The target was a bacterial DUF427 domain-containing protein.

Target sequence: MATAKWNGTIIARSDDTVVVEGNHYFPADSVDAARLRPSDHQTTCGWKGVAHYKSLEVDGKVNENAAWYYPDPKPQAENLRGRFAFWKGVVVDRGGGADQTPDGAECEIK

Starting minibinder sequence: SIEELARELREAIREAGLEIAYQDIMKLIYAYKDNGGSEAIFREQFEENADYYQEQLGVQLSEEELERLFRRLLRRARRYFNQ

The predicted pose of the binder on its target:
Amino acid sequence: MATAKWNGTIIARSDDTVVVEGNHYFPADSVDAARLRPSDHQTTCGWKGVAHYKSLEVDGKVNENAAWYYPDPKPQAENLRGRFAFWKGVVVDRGGGADQTPDGAECEIK
Amino acid sequence: SIEELARELREAIREAGLEIAYQDIMKLIYAYKDNGGSEAIFREQFEENADYYQEQLGVQLSEEELERLFRRLLRRARRYFNQ
């Protein structure tokens, strides 16, 4: 069971996170949508694709762009499609799941 | 190890009078690694974290202090990844 918490509030909780490069990617339906706010911010990861962002709001405080997700990931990151990860003071407490960072067999970019 | 690098970066951040959580430092390191050692991406993510944590802690480093800290962190990351 992984939990993401910010400002004393649980943002997401799931037994079904994907762990890539130390980041827990939560199923979209495990995220408390009431805490999410839209954002136009985007960044690009070379092998995962274009990350889209949402802000978090808890008790009137906003953490801008503290959540990211890949709505249209590159093939090597298909397992991340639509899942949310968190940063900037969001604390993830892990239930001991194994890191699923692609190995050489899954990373055929060479 | 990347964990040891994260602890080194955390110490350097604290020495400069700032605090950034370990998990956010780990994310910064992976952003660097995943993008071929891009200084630009490392800087962007460092600045986003520094802005957040300065506000949370009620501290403000000068532009010069932040740049000095950034370059120290970048040197450590480059050394670790052989650049």

All structures and binding changes described here were predicted by computation, not measured.

## Mutant 1: I2M/A21I/A31R

None of the three binder residues replaced, I2 in helix 1, A21 in a loop and A31 in helix 2, had steady contact with the target. Predicted affinity for I2M/A21I/A31R was compromised, and the starting design remained the parent sequence. The mutant could not be placed reliably on the target, and no single mutation could be blamed.

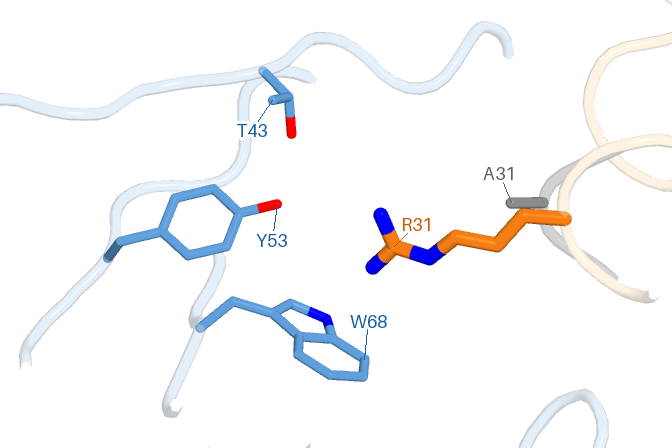
A31R overlaid on the parent's pose near target T43, Y53 and W68, with the old side chain gray, the new one orange and target residues blue. Throughout, dashed lines are the polar contacts of just the one model drawn; only those that persist from model to model count as bonds in the text.

## Mutant 2: A21I

The loop mutation was tested alone, enlarging an alanine that had no lasting target contact. A21I was flagged as probably looser than the parent sequence in the prediction. Its binding mode was uncertain, so contacts could not explain the loss.

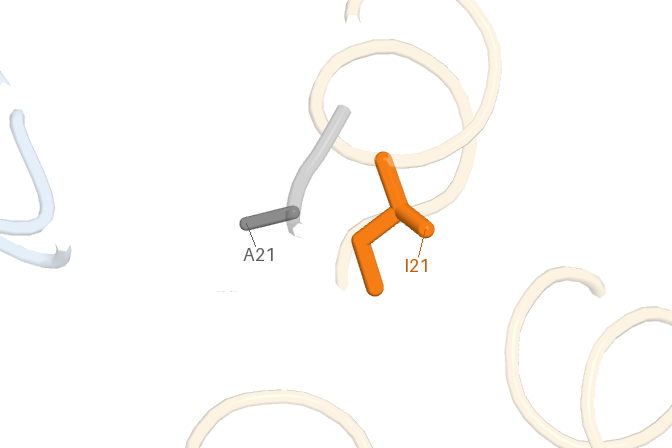
A21I, with no target residue near enough to draw.

## Mutant 3: Q23F/K27Q/E48D

In helix 2, Q23 hydrogen-bonded to the backbone of target V92, while K27 bonded to target N23 and lay against N23, W68 and W87. In helix 3, E48 touched target W87 and formed a salt bridge with K88. Q23F/K27Q/E48D weakened predicted binding. No dependable complex emerged, perhaps because three polar interactions were disturbed at once.

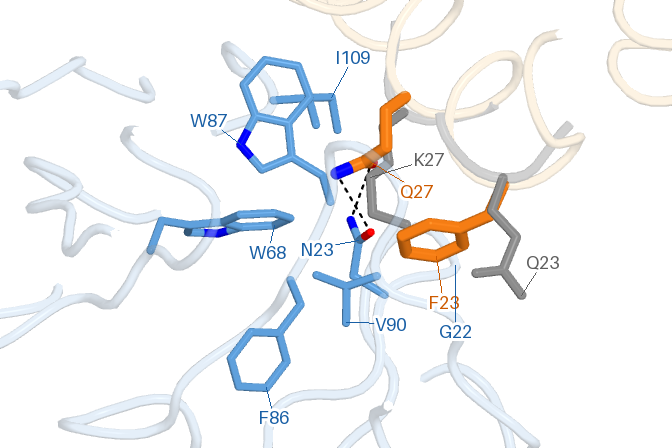
K27Q and Q23F among target residues including N23, W68, F86 and W87.

## Mutant 4: Q23I

This mutation replaced only the glutamine that bonded to the backbone of target V92. For the Q23I variant, modelled binding deteriorated. Its placement was unresolved, but an isoleucine side chain cannot hydrogen-bond, so losing the amide was a plausible cause.

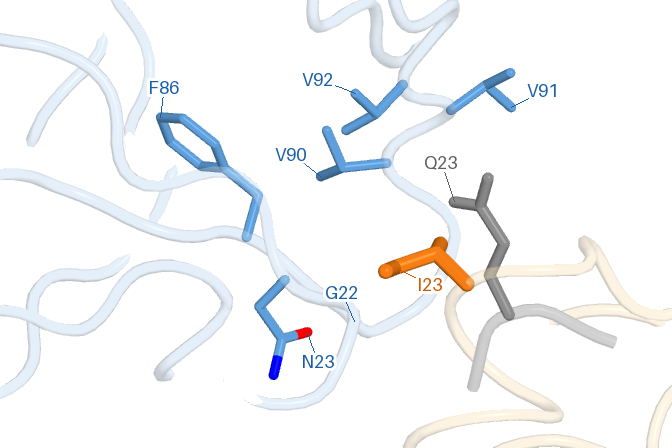
Q23I near target N23, F86, V90 and V92.

## Mutant 5: K27Y/D34K/Y53S

Binder K27 met target N23, W68 and W87, and binder Y53 bonded to the backbone of target G89. D34, in helix 2, paired with target K48 but also sat near the like-charged E21. The predicted affinity conferred by K27Y/D34K/Y53S trailed that of the parent sequence. No clear pose was found. Reversing the charge beside target K48 may have hurt, as may either of the other mutations.

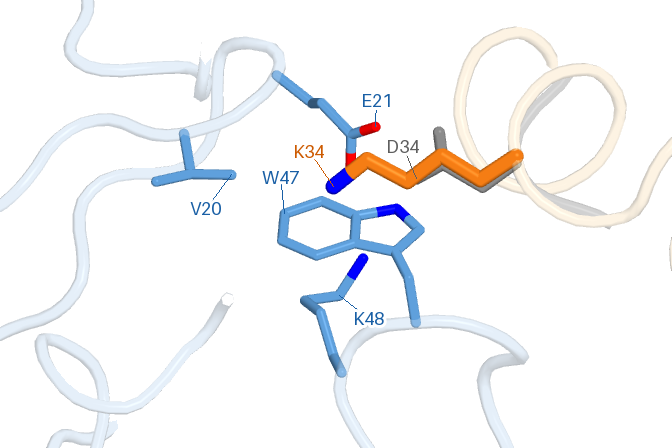
D34K overlaid on the parent's pose, with target V20, E21, W47 and K48.

## Mutant 6: D34N/N35W/Y52T

D34 held the salt bridge to target K48, and its neighbour N35 only grazed target T44, C45 and G46. Y52, in helix 3, hydrogen-bonded to target W6 and rested against N63, K88 and G89. Computed affinity for D34N/N35W/Y52T was compromised. With no trustworthy structure, the lost charge, the added bulk and the missing tyrosine ring all remained possible causes.

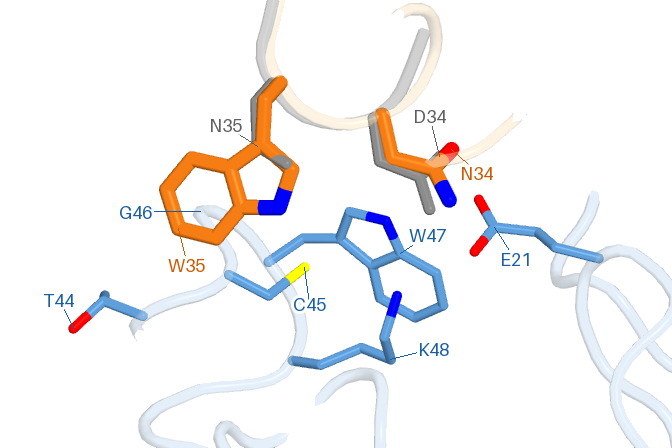
D34N and N35W overlaid on the parent's pose, with target E21 and T44 through K48.

## Mutant 7: K27H/A31R/N49I

K27 bonded to target N23 and touched W68 and W87, A31 had no regular partner, and N49 in helix 3 leaned on target W87. The prediction flagged K27H/A31R/N49I as probably tighter, and it became the parent sequence.

H27 gave up target N23 but kept both tryptophans, R31 hydrogen-bonded to target Y53, and I49 packed against target W87 and K88. A ring and a branched hydrocarbon may have suited this aromatic patch, although no mutation's share of the gain was isolated.

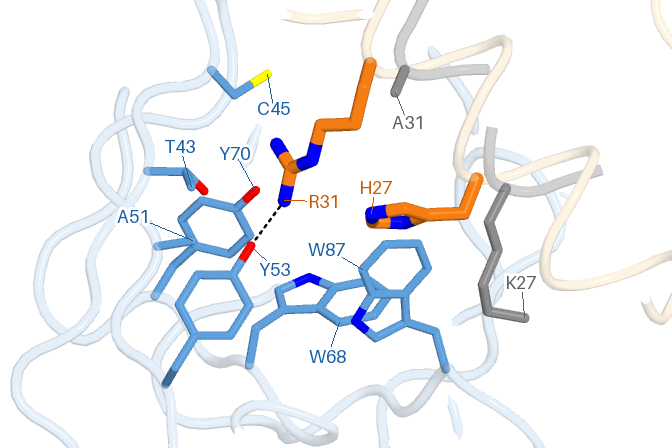
K27H and A31R with target residues including Y53, W68 and W87.

## Mutant 8: A21I/Y22R/Q45Y

Binder A21 and Y22 made no consistent contact, while Q45 in helix 3 touched target W87. A21I/Y22R/Q45Y improved predicted binding, and all three mutations were carried forward.

Y45 kept target W87 and added packing and a hydrogen bond to T43. I21 reached target G89, while R22 stayed unengaged. Tyrosine's ring and hydroxyl offered a reasonable, unproven explanation. A21I had fared poorly alone, so either its effect depended on context or its companions outweighed it.

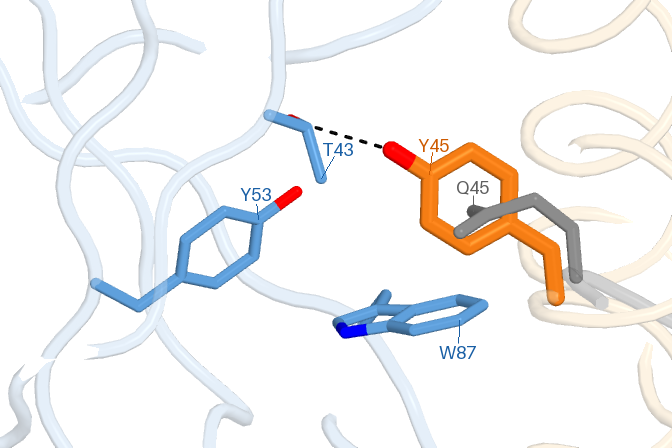
Q45Y with target T43, Y53 and W87.

## Mutant 9: I21V/D24E/D34R

I21 touched target G89. D24, in helix 2, lay against target W87 and K88 and bonded to the backbone of K88 and G89. D34 now engaged the target loop from C45 to K48 through packing, hydrogen bonds and its salt bridge. For the I21V/D24E/D34R variant, predicted binding deteriorated sharply.

The binder shifted. E24 kept the backbone bonds, but V21 lost contact and R34 moved to target T101. H27 left both target tryptophans and Y45 lost its bond to target T43, while R31 and N35 picked up target K110 and C107, respectively. Arginine beside target K48 may have driven the move, though it was not tested alone.

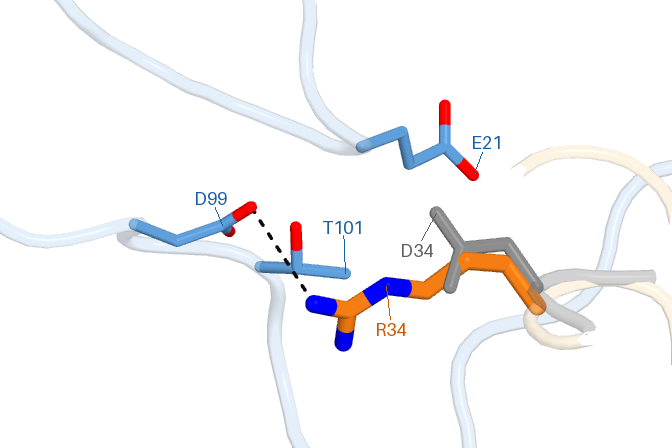
D34R with target E21, D99 and T101, the old binder overlaid on the new pose.

## Mutant 10: Y30T

Y30, in helix 2, rested against target E21. The computed affinity conferred by Y30T trailed far behind that of the parent sequence. T30 still touched the same glutamate, so the contacts did not explain the drop. Possibly the small threonine covered less surface than the ring.

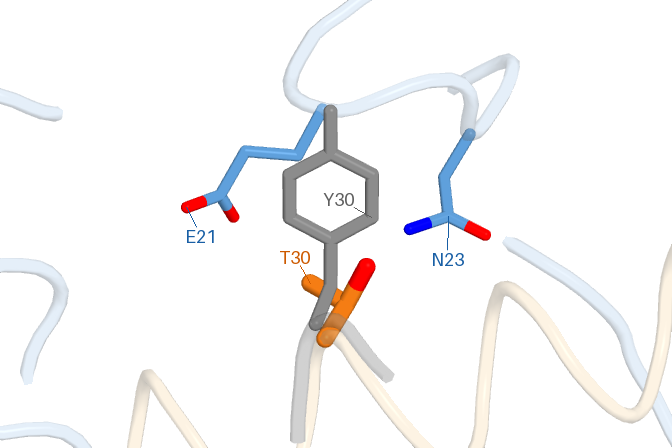
Y30T beside target E21 and N23.

## Mutant 11: E48R

E48 lay against target W87 and K88 and paired with the lysine's charge. Predicted affinity for E48R was severely compromised. The mutant had no reliable placement, and the likely reason was that attraction to target K88 had become repulsion.

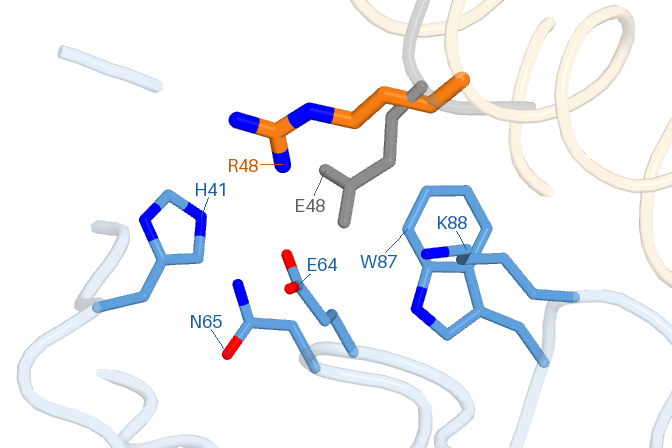
E48R with target residues including E64, W87 and K88.

## Mutant 12: A6V/E48F/I49F

A6, in helix 1, had no stable contact, E48 held the salt bridge to target K88, and I49 touched target W87. A6V/E48F/I49F greatly weakened modelled binding. The complex was poorly defined. The charge pair was necessarily gone, and two adjacent phenylalanines may also have crowded target W87.

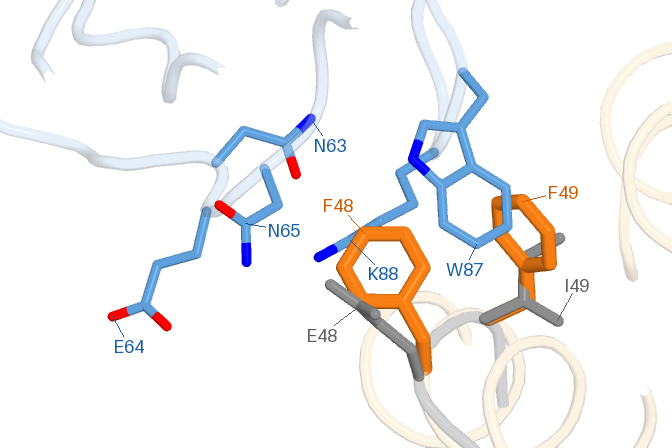
E48F and I49F overlaid on the parent's pose, near target N63, W87 and K88.

## Mutant 13: Q23L

Q23 still hydrogen-bonded to the backbone of target V92. For the Q23L variant, binding was predicted to deteriorate greatly. No convincing pose resulted. Like isoleucine and phenylalanine before it, leucine lacked a polar group, strengthening the inference that this bond mattered.

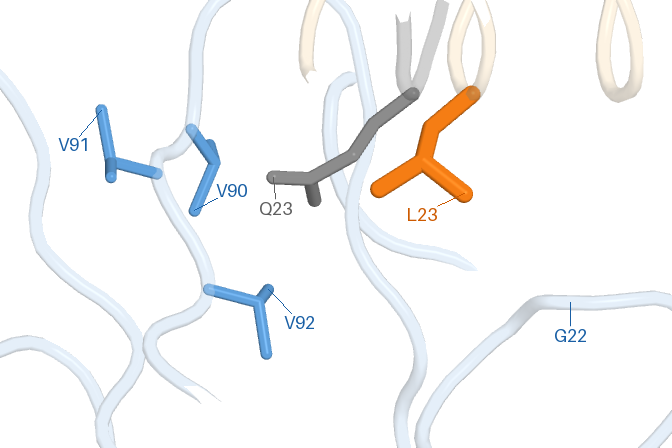
Q23L with target G22, V90, V91 and V92.

## Mutant 14: D24E/E44L/Y52I

D24 and Y52 both engaged target K88 and G89, with Y52 also reaching target W6 and N63. E44, in helix 3, merely brushed target H41. D24E/E44L/Y52I was flagged in the prediction as probably far looser than the parent sequence. Its position on the target was unclear. Since E24 had kept its backbone bonds in mutant 9, suspicion fell on the loss of Y52, although both mutants containing D24E fared badly.

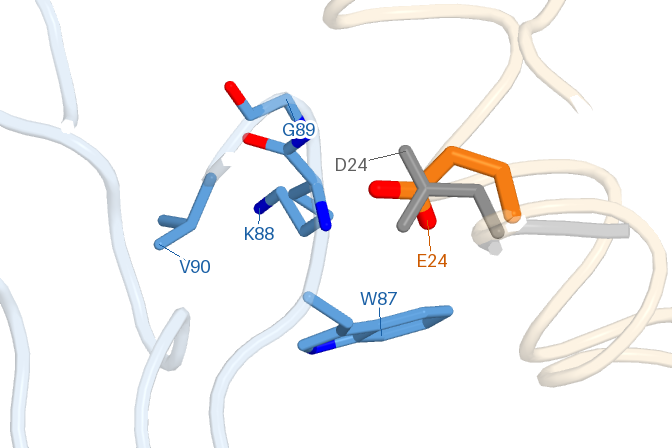
D24E overlaid on the parent's pose, with target W87 through V90.

## Mutant 15: E48L

Leucine replaced the glutamate that touched target W87 and formed the salt bridge with K88. The expected affinity conferred by E48L trailed that of the parent sequence. L48 kept target W87 but lost K88, and binder D34 lost a backbone hydrogen bond to target G46. The penalty was smaller than for E48R, consistent with removing an attraction without adding a repulsion.

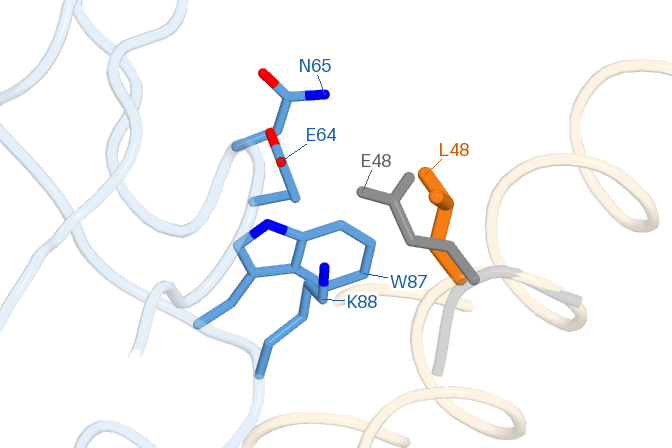
E48L with target E64, N65, W87 and K88.

## Mutant 16: R10Q

R10, in helix 1, had no persistent contact with the target. Predicted affinity for R10Q was greatly improved, and the mutation was kept. Q10 made no steady contact either, so the interface did not explain the gain. An effect on the binder's overall charge or helical stability was conceivable.

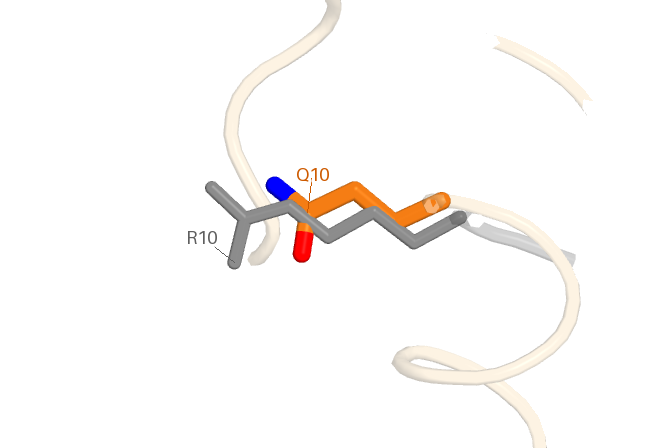
R10Q, with no target residue close enough to show.

## What the predictions favored

Mutant 16 was the best design overall. It carried R10Q/A21I/Y22R/K27H/A31R/Q45Y/N49I and was predicted to bind far better than the starting design, through a confidently modelled interface.

Final sequence: SIEELARELQEAIREAGLEIIRQDIMHLIYRYKDNGGSEAIFREYFEEIADYYQEQLGVQLSEEELERLFRRLLRRARRYFNQ

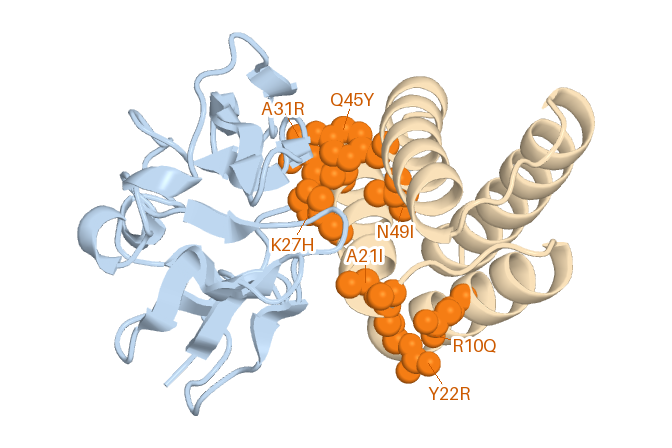
The final complex, with the target pale blue, the binder pale orange and side chains that differ from the start as orange spheres.

Binder helices 2 and 3 carried most of the interface. Around target W87, the predictions favored rings and hydrophobic side chains, namely binder H27, Y45 and I49, although each arrived with other mutations. In the final complex, Y45 hydrogen-bonded to target T43 and Y53. Binder R31 had lost its bond to that tyrosine and sat near the like-charged target K48, leaving its value uncertain.

The favored designs also kept hydrogen-bonding groups facing the target's backbone: binder Q23 at target V92, binder D24 at target K88 and G89, and binder Y53 at target G89. They retained acids at binder positions 34 and 48, opposite target K48 and K88, respectively, and tyrosines at binder positions 30 and 52, against target E21 and W6.

The clearest things to avoid, each shown by single mutations, were a hydrophobic residue at binder position 23, threonine in place of the ring at 30, and removal or reversal of the negative charge at 48. Replacing binder D24, D34, Y52 or Y53 was also disfavored in the predictions, but that evidence came only from combined mutations.